# Substitutions in a minibinder against a Thiomicrospira DUF3581 protein

An arginine on a target loop, met by both aromatic and acidic side chains of the starting binder, is the most distinctive residue of this site. The target is a DUF3581 domain-containing protein from Thiomicrospira, possibly a single domain of it, and the binder is a 68-residue minibinder. Structures and binding changes alike are computed from each variant's modelled interface, not measured.

Target sequence: MFLDDFYQTRSHSAHLTSFVIQPEQASRFAKHIAGDFNPLHNPDSKRFCVPGDLLFAVSLMQLGLAKQMTFKFVGMLSDERELTFVPEQPDHYLIQDSDAKTFLSLSHQDCLTQDPQIIAPFIEAYVAFSGESFPHLLVPIMAEHNIMINPARPMVMYESMAVHFDQLPTENMRLAYAGYEIELQGKRAQVALKFSILDGDRQLGHGHKTMLLSGLRDYDPQAMQQVCDDYAQIKSSYAA

Starting binder: MEFSFSFYIQDFMDNIDLFFDKDDKDEDFKDDLEDFFELMKDRFKKYNGEDDDEEFDELLSYFEDYLD

The predicted pose of the binder on its target:
């Protein structure tokens, strides 16, 4: 199954299911599904963390697709631990460990499908889109607004994402980049990367991924090109 | 190459240790750290819906000690 290699479920009773993500599973998901070669997702990194999109993916496999969904990252998951979905209110869930640390807060309003053959292609489409956020999608935005992060301390953070379906999801969904919105305040920015959800020419819905940037300075094309080249080298070393 | 945002003070401290080396401060070190701290403070207030003065005081104290 699509995600079987990237997390493990445990059933404790008819009403309690937990899951565990091994660091090696998270790393394989990042590289093979998300195309995300951030060294923070390497199991031997001192500051290893699970990609947030894996928590998103597990959530969809567990809950299905809903008409309106939001996902907000709350805590960093840095090691193997037993996680559960905790209902907090109707249509609202937290992913928590046994100490009640929260890693993800999500809303899931009006379930449309729990069919894995529909859910899996959507997860792949979104995670591939999301994995290209920096540098690919963000660099042109930075250039347009004459801003960039500090290459020595690239403070680029994934805060949340949201999805809305106007039409029923299908097995053939793909995402198309639909522009961005940016809010600048001093040396910080909030950027929403927007996408359309399509089946052929038919628009099924839309969504966005919200990112936070810090330590901004004037755009330097040569410095940014070096950031892009360094990332391409990292990606090449794992793909070989 | 982004990382997930966090509302936990220990995760914030871990991110500071990742990006800010006390033993190799460049000319942008203080400004970048102040920008990151202000971002975190603004988002904590926005998303928690409450003023957790004790956590912010601890964070502020860590920030000030880190700059010394």
């Amino acid at each position: 199954m699509f995600l079987d290699d990237f997390y493990q479920t445990r059933s404790h009773s008819a009403h309690l299911t937990s899951f565990v993500i091994q660091p090696e599973q998270a790393s394989r998901f990042a590289k093979h599904i998300a195309g995300d070669f951030n060294p923070l997702h390497n199991p031997d990194s001192k500051r290893f963390c699970v990609p947030g999109d894996l928590l998103f993916a597990v959530s969809l496999m567990q809950l299905g697709l809903a008409k309106q969904m939001t996902f907000k990252f709350v805590g960093m998951l840095s090691d193997e631990r037993e996680l559960t979905f905790v209902p907090e209110q109707p249509d609202h869930y937290l992913i928590q460990d046994s100490d009640a640390k929260t890693f993800l807060s999500l809303s899931h309003q009006d379930c449309l499908t729990q069919d894995p053959q529909i859910i899996a292609p959507f997860i792949e489409a979104y995670v591939a889109f999301s994995g290209e956020s920096f540098p690919h999608l963000l660099v042109p935005i930075m250039a347009e607004h004459n801003i960039m992060i500090n290459p020595a301390r690239p403070m680029v953070m994934y805060e949340s994402m949201a999805v809305h379906f106007d039409q029923l999801p299908t097995e053939n969904m793909r995402l198309a980049y639909a522009g961005y919105e940016i809010e600048l305040q001093g040396k910080r920015a909030q950027v929403a990367l927007k996408f359309s959800i399509l089946d052929g020419d038919r628009q099924l819905g839309h969504g966005h991924k919200t990112m936070l940037l810090s330590g901004l300075r004037d755009y330097d094309p040569q410095a940014m090109q070096q950031v892009c080249d360094d990332y391409a080298q990292i990606k090449s070393s794992y793909a070989a | 190459m982004e990382f997930s945002f966090s509302f936990y003070i220990q995760d914030f401290m871990d991110n500071i240790d990742l990006f800010f080396d006390k033993d190799d401060k460049d000319e942008d070190f203080k400004d970048d750290l102040e920008d990151f701290f202000e971002l975190m403070k603004d988002r904590f207030k926005k998303y928690n819906g409450e003023d957790d003065d004790e956590e912010f005081d601890e964070l502020l104290s860590y920030f000030e000690d880190y700059l010394d």

That arginine is the target's Arg153, which sits beside a strand carrying Met155 and Met157. The binder approaches with an N-terminal loop, two helices and the loop between them. Each variant is built on the running best and compared with it, beginning with the starting design.

## E2N+D26K

The predicted effect of E2N+D26K is negative. In the N-terminal loop, Glu2 pairs with target Lys209, whereas Asn2 hydrogen-bonds to target Asp36 and Asp53 in a shifted pose. Between the helices, Asp26 forms a salt bridge with target Arg153, while Lys26 finds no lasting partner. Either lost charge pair could be responsible.

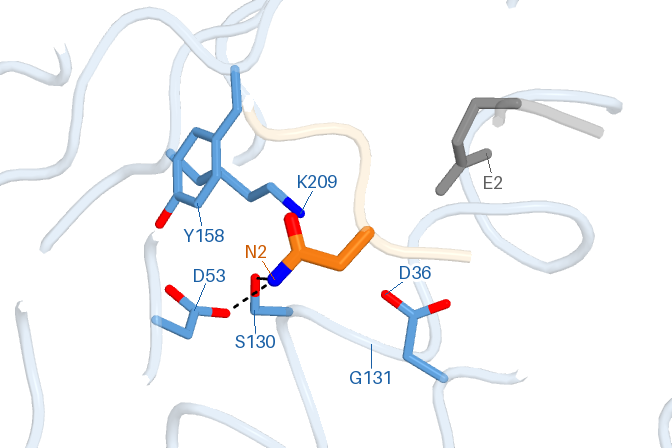
E2N near target Asp36, Asp53 and Lys209, with the old binder laid onto the new pose, the old side chain gray, the new one orange and target residues blue. In every panel, a dashed line is a polar contact in that particular model; only those that persist from model to model count as bonds in the text.

## F20M

F20M is predicted to bind much worse. Phe20, in the connecting loop, rests against target Arg153, while Met20 lies against target Met155 instead. The binder's neighboring Phe19 also loses target Pro154. A flat ring probably suits the arginine better than a flexible chain does.

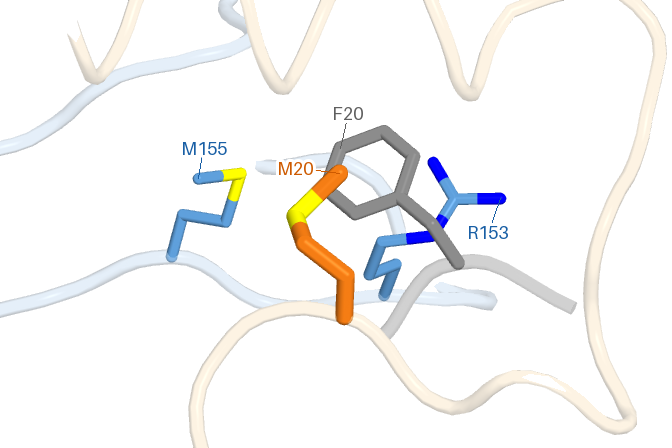
F20M with target Arg153 and Met155.

## D35Y

With D35Y, predicted binding is sharply reduced. Asp35 on the second helix fits against target Lys187 and Gly215. The variant cannot be placed reliably, so its contacts are unknown, though tyrosine may be too bulky so near the target backbone.

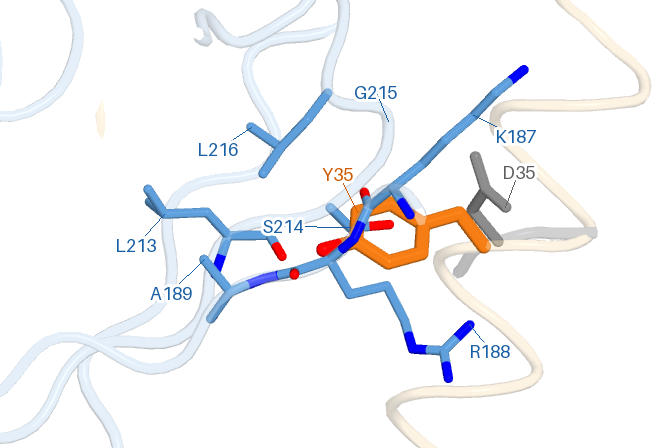
D35Y laid onto the earlier design's pose, near target Lys187, Ser214 and Gly215.

## Y47D

Y47D has a negative predicted effect. Tyr47 on the second helix leans on target Lys72, and Asp47 forms a salt bridge with the same lysine. An exposed charge pair apparently does not make up for the ring's broad surface.

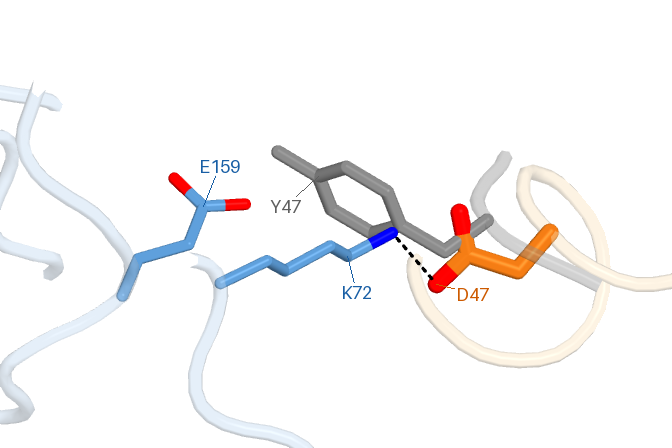
Y47D with target Lys72 and Glu159.

## D26M+Y47F

The pair D26M+Y47F is predicted to bind far worse. Met26 gives up the salt bridge to target Arg153 and gains nothing stable. As the pose shifts, Phe47 sits against target Val74 and Ser105 rather than Lys72. The costs of the lost charge and the lost hydroxyl cannot be separated.

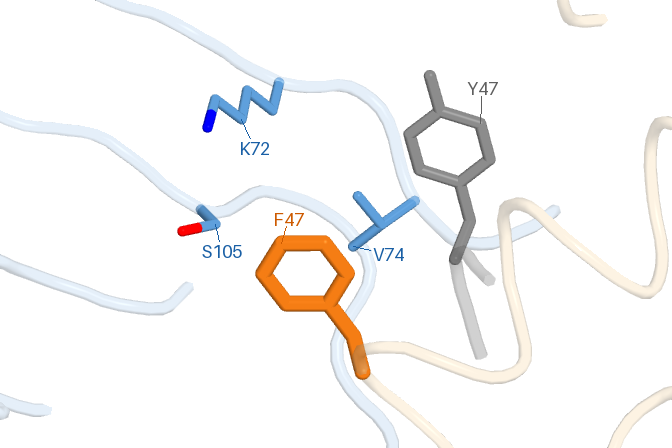
Y47F near target Lys72, Val74 and Ser105, with the old binder laid onto the new pose.

## F20E

Predicted binding is reduced by F20E. Glutamate could in principle pair with target Arg153, which Phe20 touches, but the binder adopts a different pose in which Glu20 has no consistent target contact.

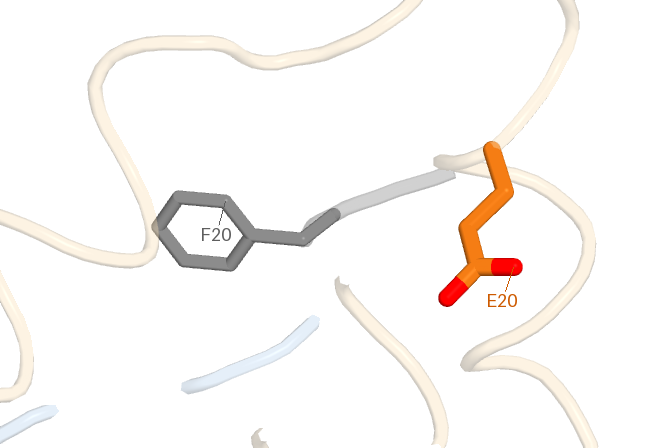
F20E with the old binder laid onto the new pose and no target residue near enough to draw.

## F20T

F20T is predicted to bind worse. The small, polar threonine loses the contact with target Arg153, and the binder again docks differently. The ring may help hold this loop in position on the target.

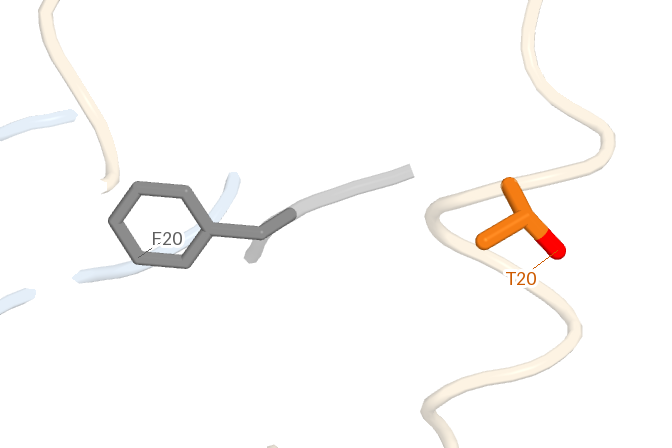
F20T with the old binder laid onto the new pose and no target residue within drawing range.

## D32H

For D32H, the predicted effect is strongly negative. Asp32 on the second helix bridges target Arg153 and Arg217 and hydrogen-bonds to target Asn150. His32 only touches target Gly215. A mostly neutral ring is probably a poor substitute for a carboxylate between positive charges.

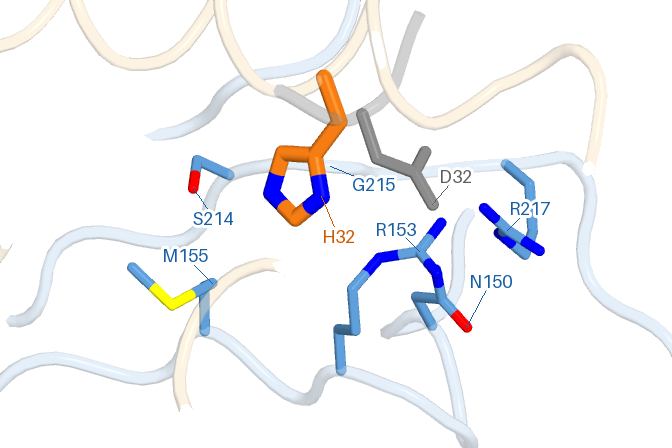
D32H with target Asn150, Arg153, Gly215 and Arg217.

## F3Q

F3Q leaves predicted binding essentially unchanged, and it is not kept. Phe3, in the N-terminal loop, nestles against target Leu40, Met155, Val156 and Met157, whereas Gln3 holds no regular contact. The pose shifts, and new contacts from the first helix, including Asp14 to the backbone of target Met76, may compensate.

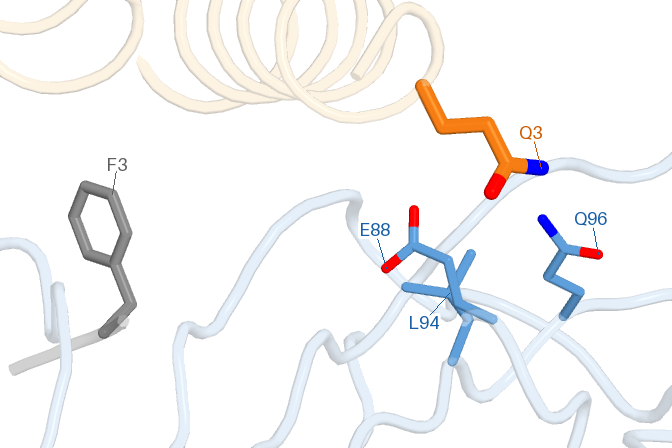
F3Q near target Glu88, Leu94 and Gln96, with the old binder laid onto the new pose.

## E2L

The predicted effect of E2L is negative. Leu2 keeps the backbone hydrogen bond to target Asn38 and extends its nonpolar contact to target Met157 and Tyr158, but loses the salt bridge to Lys209. Together with the variant carrying Asn2, this suggests that the acid is useful in the starting pose.

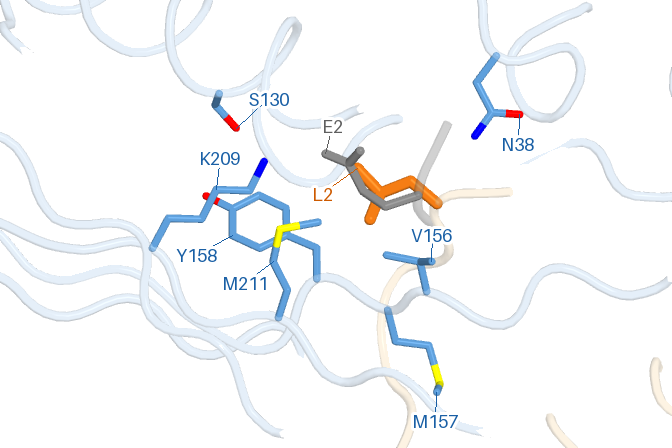
E2L with target Asn38, Met157, Tyr158 and Lys209.

## F20Y

F20Y greatly reduces predicted binding. Tyrosine adds only a hydroxyl to the ring that meets target Arg153, yet no dependable pose emerges. Contacts cannot explain the result, but aromatic character alone seems insufficient here.

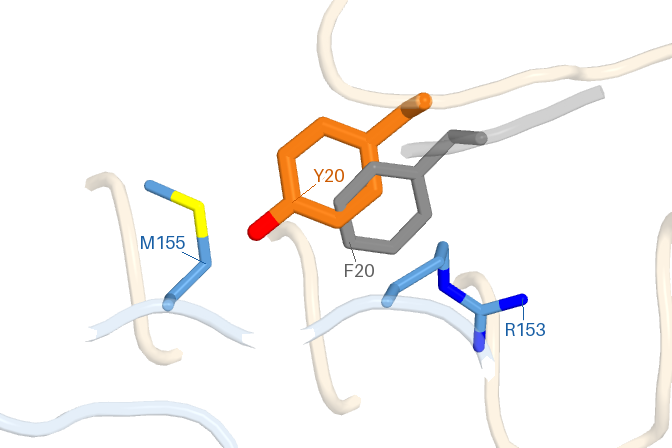
F20Y with target Arg153 and Met155.

## L39A

L39A is predicted to bind worse. Leu39 on the second helix covers target Met157, Arg188 and Leu212, while alanine reaches only Arg188. The shorter side chain likely leaves a hydrophobic patch underfilled.

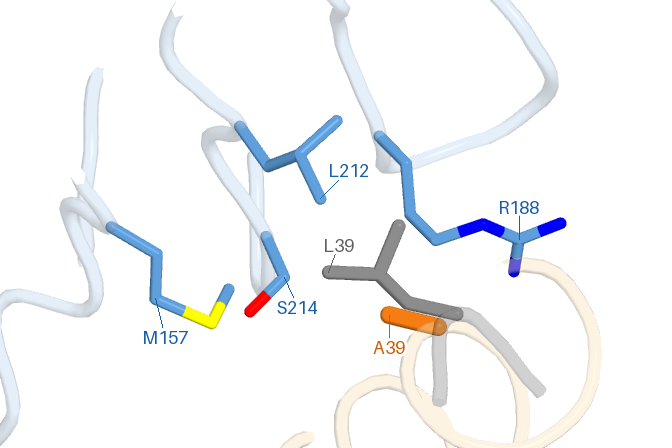
L39A with target Met157, Arg188 and Leu212.

## F7D

Predicted binding is improved by F7D, which becomes the running best. Phe7 on the first helix lies against target Lys72 and Val74. Asp7 instead hydrogen-bonds to target Thr102, including its backbone. The pose shifts, with the binder's Phe3 taking over Lys72 and Val74 and Met1 leaving target Phe134 and Tyr231. The benefit may come from this rearrangement as much as from the new hydrogen bonds.

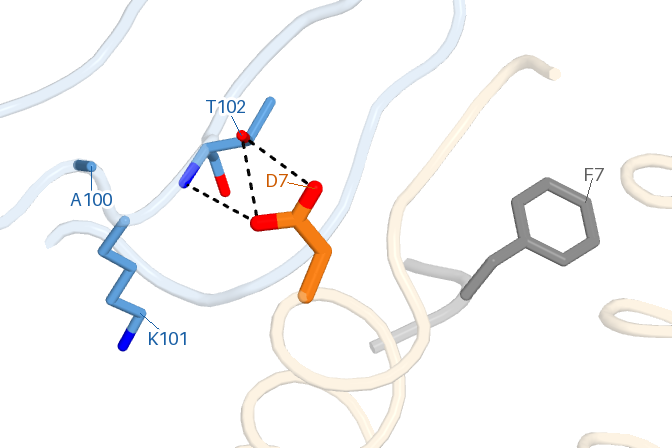
F7D near target Ala100, Lys101 and Thr102, with the old binder laid onto the new pose.

## D14R

On the F7D background, D14R is predicted to bind much worse. Asp14 on the first helix now pairs with target Lys101 and hydrogen-bonds to the backbone of Met76. Arg14 turns instead to the backbone of target Phe48 and to Ser78. A positive charge is plausibly unwelcome near the target's Lys46, Arg47 and Lys101.

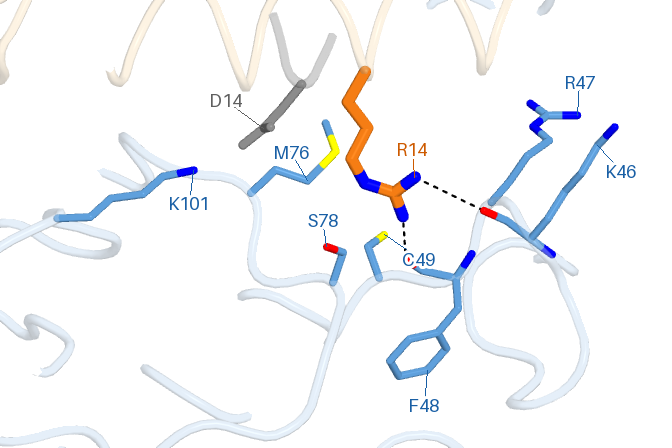
D14R with target Phe48, Met76, Ser78 and Lys101.

## D11W+D35V

D11W+D35V has a positive predicted effect, and both substitutions join F7D in the running best. On the first helix, Asp11 contacts target Val74 and Gly75, while Trp11 spans the hydrophobic Val74, Met157 and Leu212. Val35, compact like the aspartate it replaces, stays against target Lys187. Greater nonpolar burial is a reasonable explanation, but neither substitution is tested alone.

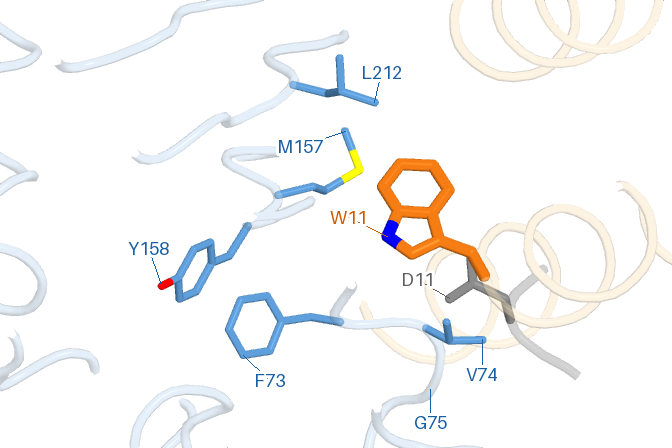
D11W with target Val74, Gly75, Met157 and Leu212.

## Y8K

Y8K is predicted to bind better and is carried forward. Tyr8 on the first helix hydrogen-bonds to target Glu159 in the running best, whereas Lys8 has no persistent target partner. Elsewhere, the binder's Leu18 gains target Met76, Asp26 gains Asn150 and Ala152, and Met1 and Phe3 leave Lys72. The improvement therefore appears to be indirect.

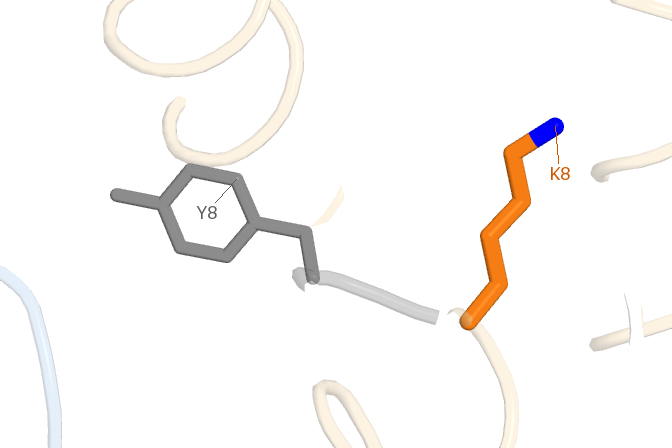
Y8K with the old binder laid onto the new pose and no target residue close enough to show.

## L18M

With L18M, predicted binding is about the same, so leucine stays. Leu18 on the first helix sits against target Cys49 and Met76. Met18 keeps both, reaches target Leu40 and forms a backbone hydrogen bond to Arg47. The added contacts bring no evident gain, suggesting that either hydrophobic side chain serves.

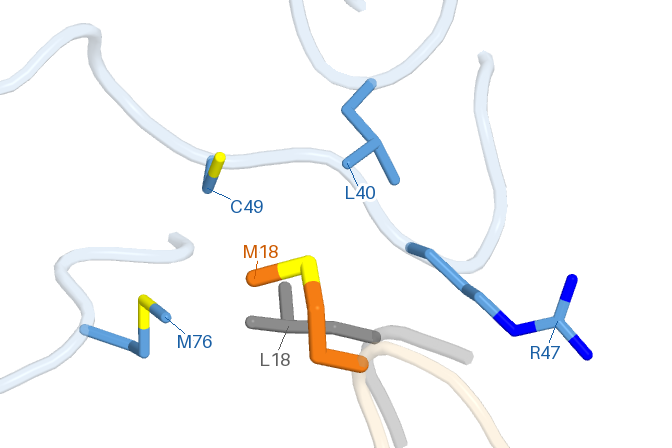
L18M with target Leu40, Arg47, Cys49 and Met76.

## The resulting design

The overall best is F7D+Y8K+D11W+D35V. It is predicted to bind far better than the starting design, and its interface is modelled with confidence.

Final binder: MEFSFSDKIQWFMDNIDLFFDKDDKDEDFKDDLEVFFELMKDRFKKYNGEDDDEEFDELLSYFEDYLD

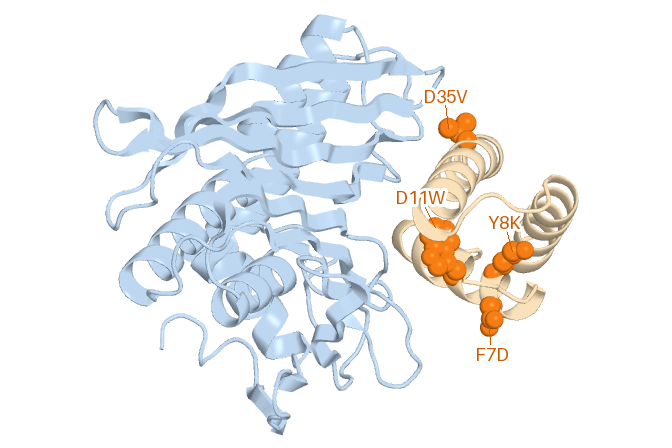
The whole final complex, with the target pale blue, the binder pale orange and side chains that differ from the start shown as orange spheres.

## What this target wants from a binder

The predictions favor acidic side chains facing the target's basic residues. In the final model, the binder's Asp32 bridges target Arg153 and Arg217, supported by Asp26 at Arg153 and Asp28 at Arg217, while Asp14 pairs with target Lys101. Substitutions support the acids at 14 and 32 most directly, since position 26 changes only alongside other positions.

Beside these charges, the models favor hydrophobic cover. The binder's Phe19, Phe20, Phe36 and Met40 spread over target Arg153, Met155 and Met157, and Leu39 meets target Arg188 and Leu212. Position 20 prefers phenylalanine to every replacement tried, 39 prefers leucine to alanine, 18 accepts leucine or methionine, and 35 accommodates a compact aspartate or valine. At the target's Glu159, the binder offers the basic Arg43 and Lys46 along with Tyr47, which also covers target Lys72 and Val74.

The N-terminal segment is less settled. Positions 7, 8 and 11 all change in improved variants, yet none of them, even Trp11, is among the final interface contacts, so they are weak guides to a required side chain.

The predictions argue against reversing the charge at 14, removing it at 32, replacing Phe20, putting a bulky ring at 35, shortening Leu39 or trading Tyr47 for an acid.